# Substitutions in a minibinder against an ArsR/SmtB family transcription factor

The target is an ArsR/SmtB family transcription factor from Micrococcales.

Target sequence: MSTEVTARTSVLRALADPVRARVVEELAAGPQPAGELARRVGVSAPTMSKHLRTLLAAGLVVDARGEGDARLRVFRLDGGPVEEVRTWLDRVQAGWDEQLAAYRRHVELRTTTGADG

Starting binder sequence: DDDDDDDDEEEVDELLESLDENTEKFNKLVRRAIEGDISDESAEKRIFKKYERNKDNFSTRILAIISLAAAAAQ

Folding the sequences together gives this model.
């Protein structure tokens, strides 16, 4: 079992939920405490806390303590896990593209070397 | 029901399993076409259709990931 497989699965599961997708979009504008996220996304504080735990576990969000008040828990995005998933998706699509290209080269060679009207 | 999150996570599991199966089927179809095990006319339509279907399965996920990558690049 590869650590990369486990990590990208966690990221994809975390992003599948529309509320968590909205949380990530809100955090793109900057770090925010859970209360502000709950108000902006439109969910209860307990519901937001559950979603943030899932995002933390997937590594999409990290605790970014504010430099002013160490007791204020602030959350921010970590772009690394998203970039890893993007890179994996690029490799999958490249594999499909390579197979299609191999087929097209096969057809082109038959047309140019052995084609009859 | 009780938990919408469980439905979304099961959808991801099904997507990932389907991805592996569809990729294997696509690679096998291409190999058979190149080796001459199926006719060229039939092979072209099937290969292109399956390629497009595999790419469409990722379109929504790719858009979501791209949006989140832009946010993460902050």
């Amino acid at each position: 079992m590869s650590t990369e497989v486990t990590a990208r699965t966690s990221v994809l599961r975390a992003l599948a939920d529309p509320v968590r997708a909205r949380v990530v979009e809100e955090l793109a504008a900057g770090p925010q405490p859970a209360g502000e996220l709950a108000r902006r996304v439109g969910v209860s504080a307990p519901t937001m806390s559950k979603h943030l735990r899932t995002l933390l576990a997937a590594g999409l969000v990290v605790d970014a303590r504010g430099e002013g008040d160490a007791r204020l828990r602030v959350f921010r995005l970590d772009g690394g896990p998203v970039e890893e998933v993007r890179t994996w998706l690029d490799r999958v699509q490249a594999g499909w593209d390579e197979q299609l290209a191999a087929y097209r080269r096969h057809v082109e060679l038959r047309t140019t070397t052995g084609a009859d009207g | 029901d009780d938990d919408d999150d469980d439905d979304d996570e099961e959808e991801v599991d099904e997507l990932l399993e389907s991805l592996d199966e569809n990729t294997e089927k696509f690679n096998k179809l291409v190999r058979r076409a190149i080796e001459g095990d199926i006719s060229d006319e039939s092979a072209e339509k099937r290969i292109f259709k399956k390629y497009e279907r595999n790419k469409d399965n990722f379109s929504t996920r790719i858009l979501a990931i791209i949006s989140l990558a832009a946010a993460a690049a902050q």

All structures and effects on binding described here are computed predictions, and none has been tested by experiment.

## 1. F26Y/Y51H

F26Y/Y51H is expected to enhance affinity over the starting design. In binder helix 1, Y26 keeps phenylalanine's contacts with target W96 and Q99 and adds hydrogen bonds to the target backbone at W96 and L100. In helix 2, the smaller H51 still lies against target W96 and L100 and hydrogen-bonds to D97, although its packing against D97 is lost. The added hydroxyl may explain the gain, but neither substitution is tested alone. This design becomes the incumbent.

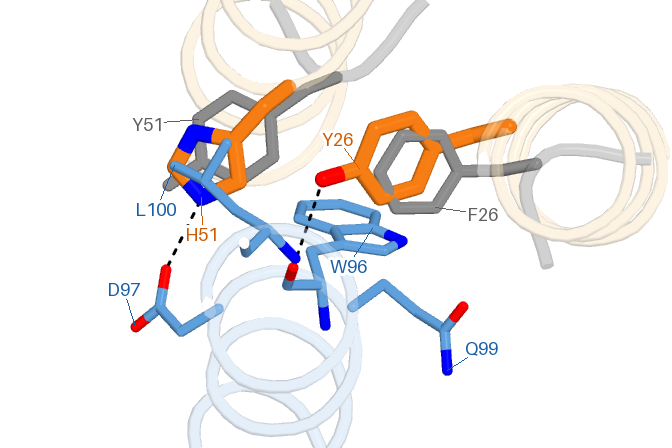
F26Y and Y51H beside target W96, D97, Q99 and L100, with old side chains in gray, new ones in orange and target residues in blue. The close-ups each come from a single predicted structure, whose polar contacts are dashed; a bond that most other predictions lack is treated as absent in the text.

## 2. L19T/L63F

With L19T/L63F, predicted binding is reduced. Binder L19, in helix 1, rests against target W88 and W96, whereas the shorter, more polar threonine only grazes V92 and W96. In helix 2, F63 meets target L89 as leucine does. Lost hydrophobic contact at position 19 plausibly outweighs the new contacts of binder I62 and I65 with target A16 and E25.

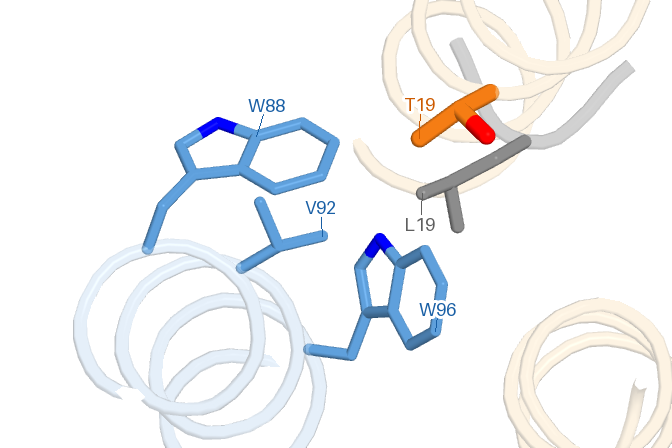
L19T with target W88, V92 and W96.

## 3. D1N/A43F

D1N/A43F is far inferior to the incumbent by the score. The binder's N-terminal D1 and helix 2 residue A43 make only marginal contact with target T47 and Y103, respectively. The substituted binder cannot be placed reliably on the target, so its contacts do not reveal which change is responsible.

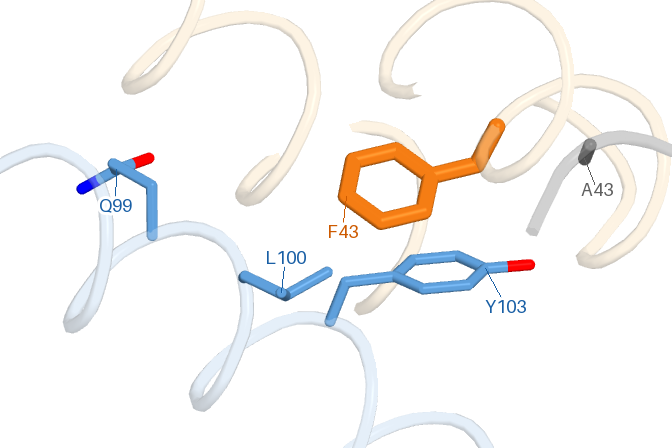
A43F, overlaid on the earlier design's pose, with target Q99, L100 and Y103.

## 4. Y26V/A73N

Y26V/A73N is expected to reduce affinity sharply. Valine at binder position 26 still reaches target Q99, but loses the ring's contact with W96 and the backbone hydrogen bonds. Nearby, binder I34 separates from target A102 and Y103, binder V30 shifts from target Q99 to Y103, and binder N27 gains a hydrogen bond to Q99. At the end of helix 2, N73 keeps alanine's contact with target G79, which makes the loss of tyrosine the likelier cause.

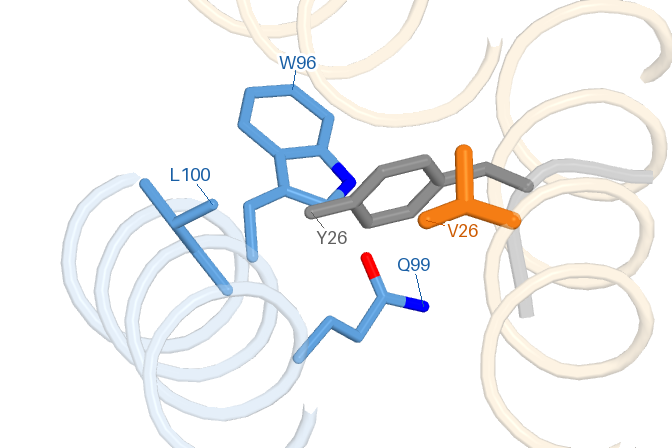
Y26V with target W96, Q99 and L100.

## 5. N27P

Predicted binding is greatly reduced by N27P. Proline contacts target Q99 as asparagine does, but lacks the backbone NH that sustains a helix. The neighboring binder Y26 loses its hydrogen bonds to the target backbone, and binder L16 leaves target W88. This suggests a distorted helix 1, for which new contacts of binder I65 and L68 with target V24 and A28 do not compensate.

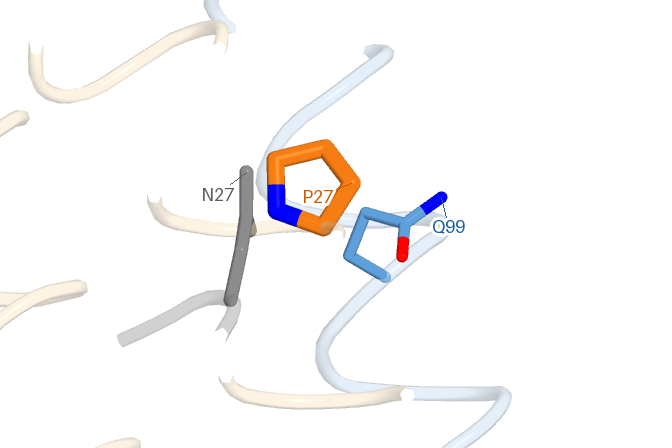
N27P with target Q99.

## 6. A43F

A43F alone is far inferior by the score. Alanine just brushes target Y103, and with phenylalanine no dependable binding arrangement emerges. A bulky ring may not fit at this end of binder helix 2. The substitution is thus sufficient for a large loss like that of design 3, without D1N.

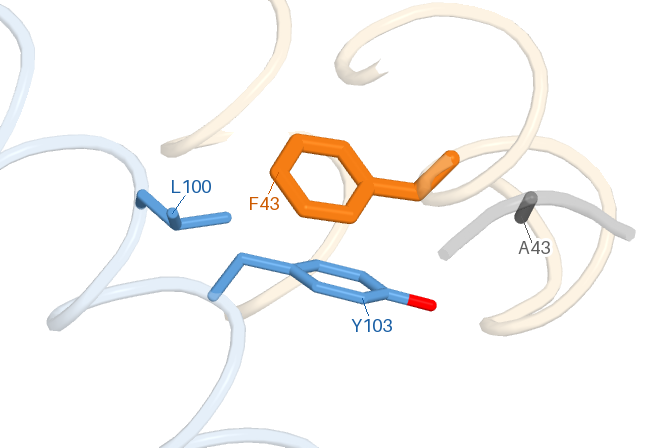
A43F, superimposed on the earlier design's pose, with target L100 and Y103.

## 7. A33V/H51R

For A33V/H51R, predicted binding is strongly reduced. In the incumbent, A33 of helix 1 sits against target Y103, while H51 contacts target W96 and L100 and hydrogen-bonds to D97. The new complex is too uncertain to assign contacts. Branched valine could crowd Y103, or the long arginine could fail to reproduce histidine's fit.

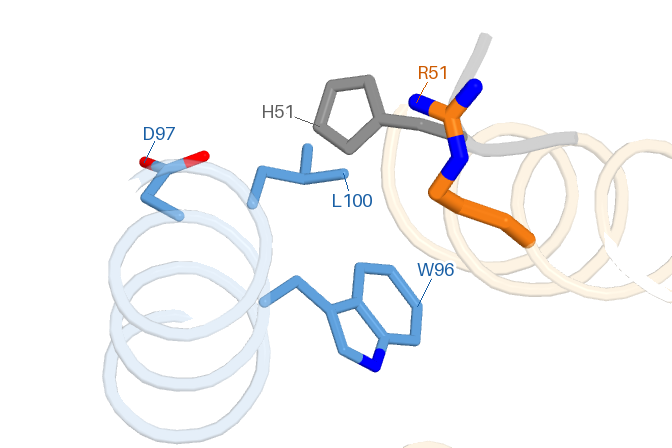
H51R with target W96, D97 and L100.

## 8. D1E/I47K

D1E/I47K is expected to reduce affinity greatly. Binder I47, in helix 2, offers a nonpolar surface to target Y103, whereas D1 is peripheral and keeps its charge as glutamate. Placing a charged lysine against the aromatic ring is the more probable problem, although there is no reliable model of the new complex to confirm this.

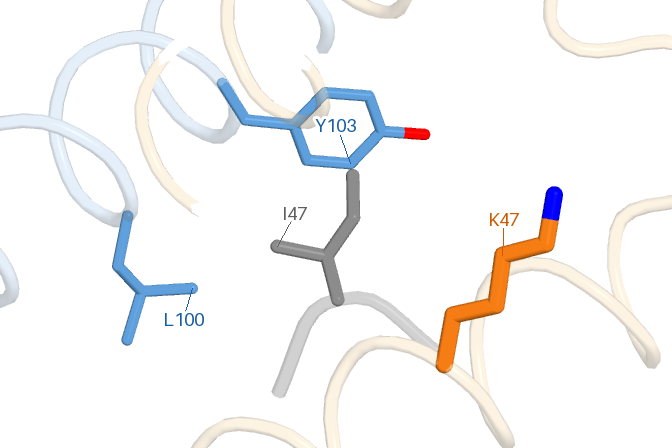
I47K, overlaid on the earlier design's pose, with target L100 and Y103.

## 9. E44W/L68F

By the score, E44W/L68F is far inferior to the incumbent. Binder E44 and L68 lie toward opposite ends of helix 2, against target Y103 and E25, respectively. With both enlarged to aromatic residues, the binder's position becomes uncertain. Excess bulk at either site is a possible cause.

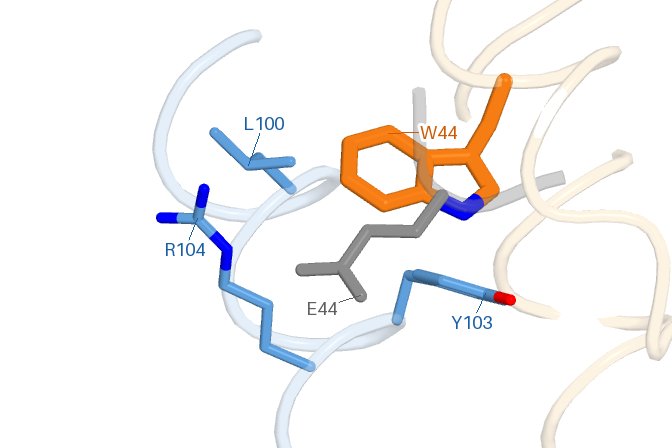
E44W, placed on the earlier design's pose, with target L100, Y103 and R104.

## 10. L16V/L19Y

Predicted binding is much reduced with L16V/L19Y. In the incumbent's helix 1, L16 contacts target T9, L12 and W88, and L19 contacts target W88 and W96. Shortening one leucine while enlarging the other may spoil the fit to this largely hydrophobic patch, but the resulting model is too uncertain to show how.

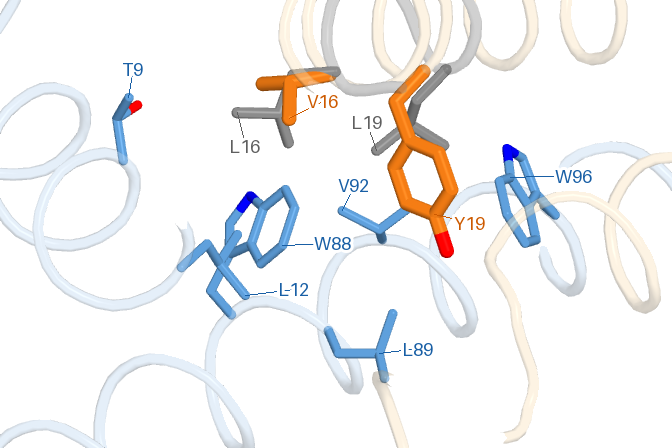
L16V and L19Y, overlaid on the earlier design's pose, with target T9, L12, W88, L89, V92 and W96.

## 11. D5E/A69L

D5E/A69L is expected to reduce affinity. Early in binder helix 1, E5 behaves like aspartate, forming a salt bridge with target R20 while remaining near the like-charged D17. In helix 2, L69 keeps alanine's contact with target L15 but exchanges V82 for V24. These modest changes do not clearly explain the loss.

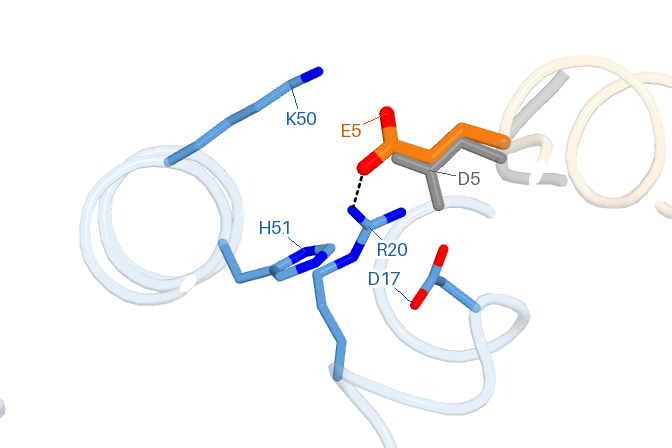
D5E with target residues D17, R20, K50 and H51.

## 12. K55R

With K55R, predicted binding is greatly improved. The incumbent's lysine, in helix 2, forms a salt bridge with target D97; arginine instead lies against target W96. Its flat, positively charged guanidinium group suits an aromatic ring, which may account for part of the gain.

Elsewhere, binder loop residues D37 and S39 gain hydrogen bonds to target H106 and R110, and binder S59 meets target Q93. Binder L19 and A69 lose contact with target W96 and V82, respectively, so the benefit may also reflect a wider adjustment of the interface. K55R joins F26Y/Y51H in the new incumbent.

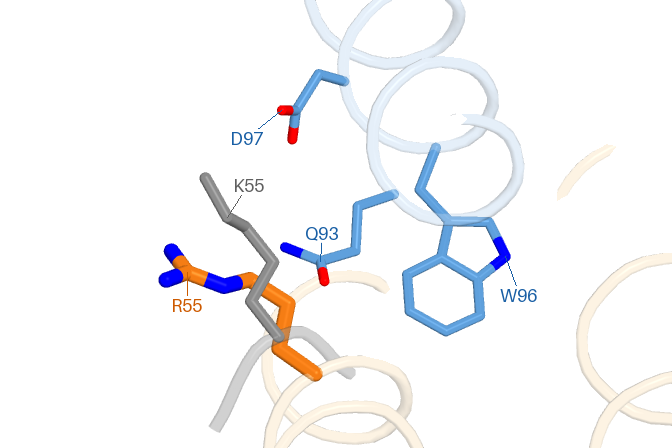
K55R with target Q93, W96 and D97.

## 13. T60S

T60S leaves predicted binding essentially unchanged. Neither threonine nor serine at this helix 2 position makes a persistent contact with the target, so removing a methyl group probably matters little to the interface. The incumbent keeps T60.

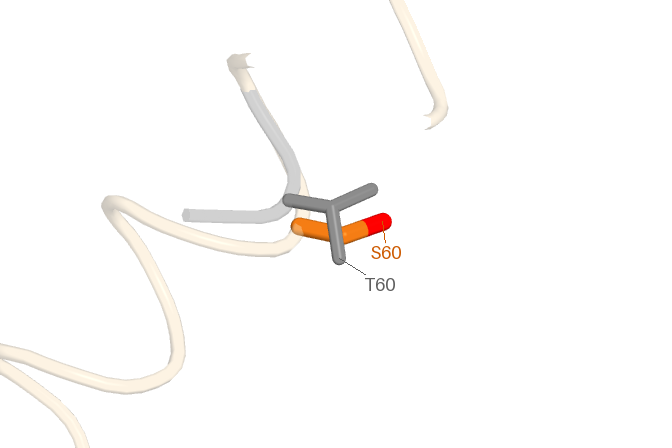
T60S, with no target residue near enough to be drawn.

## 14. D5L/A73L

D5L/A73L is about equal to the incumbent by the score. Leucine at binder position 5 removes a negative charge near target D17 but finds no lasting contact. L73 rests against target L77, G79 and V82, where alanine only skims the first two. Binder I38 also gains a backbone hydrogen bond with target Y103, and binder E44 a salt bridge with target R104. The contacts do not explain the absence of a gain, and neither substitution is kept.

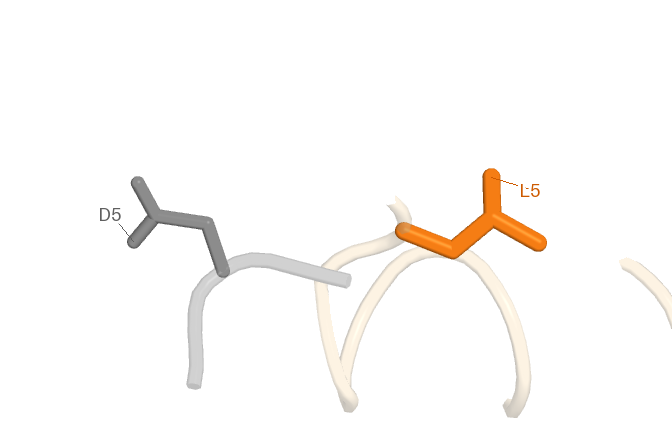
D5L, with the old binder overlaid on the new pose and no target residue near enough to be drawn.

## 15. E44Q

E44Q is expected to have little effect on affinity. Glutamine preserves glutamate's contact with target Y103 and adds V107, while binder I38 gains a backbone hydrogen bond with target Y103. The negative charge at binder position 44 therefore appears dispensable. The incumbent stands.

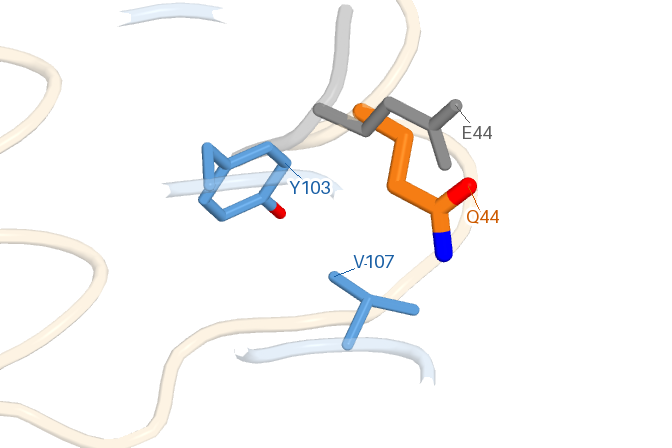
E44Q with target Y103 and V107.

## 16. F48I/L68A

Predicted binding is about the same with F48I/L68A, both in binder helix 2. I48 settles against target L100, whereas phenylalanine only grazes L100 and R104, but binder H51 loses its own contact with L100. Position 68 moves from target A21 to E25. Binder I38, E44 and I65 gain interactions with target Y103, R104 and A16, respectively. Gains and losses may cancel, and the substitutions are not carried forward.

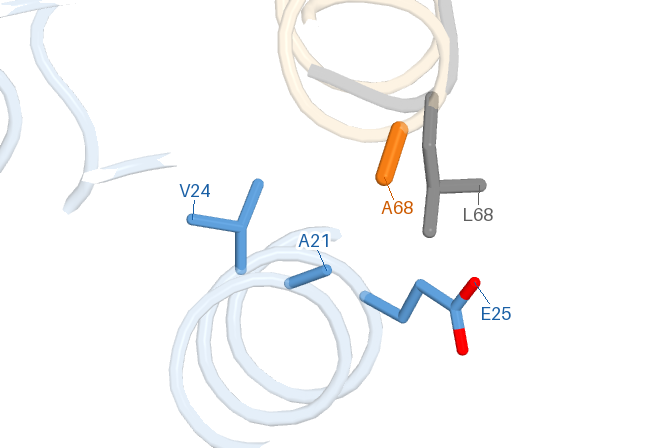
L68A with target A21, V24 and E25.

## Final design and interface preferences

The best design is design 12, which carries F26Y/Y51H/K55R and is far superior to the starting design by the score. Its interface is predicted with confidence.

Final binder sequence: DDDDDDDDEEEVDELLESLDENTEKYNKLVRRAIEGDISDESAEKRIFKKHERNRDNFSTRILAIISLAAAAAQ

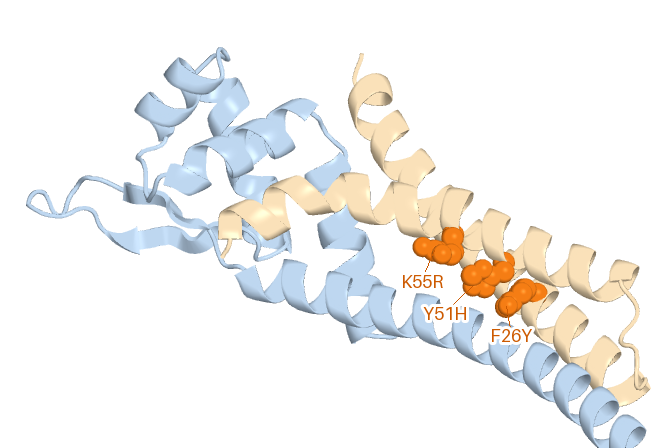
The final complex, with the target in pale blue, the binder in pale orange and side chains that differ from the start as orange spheres.

The predictions favor a binder that surrounds target W96. This involves a tyrosine at position 26 that also hydrogen-bonds to the target backbone, a histidine at 51 that reaches target D97, and an arginine at 55, supported by binder T23, N54 and F58. Of the three retained substitutions, only K55R has its predicted benefit isolated.

On one side of this center, the models favor leucines at binder positions 16 and 19 against target L12 and W88. On the other, they favor small A33 and A43 and nonpolar I34 and I47 around target Y103, with polar D37 and S39 engaging target H106 and R110. Binder position 44 accepts glutamate or glutamine and position 60 threonine or serine, while the paired substitutions D5L/A73L and F48I/L68A are tolerated without evident gain.

The predictions most directly disfavor proline at binder position 27 and phenylalanine at 43. Less certainly, because the evidence comes from paired substitutions, they argue against removing the ring at 26, replacing the leucines at 16 and 19, or introducing tryptophan at 44, lysine at 47 or arginine at 51.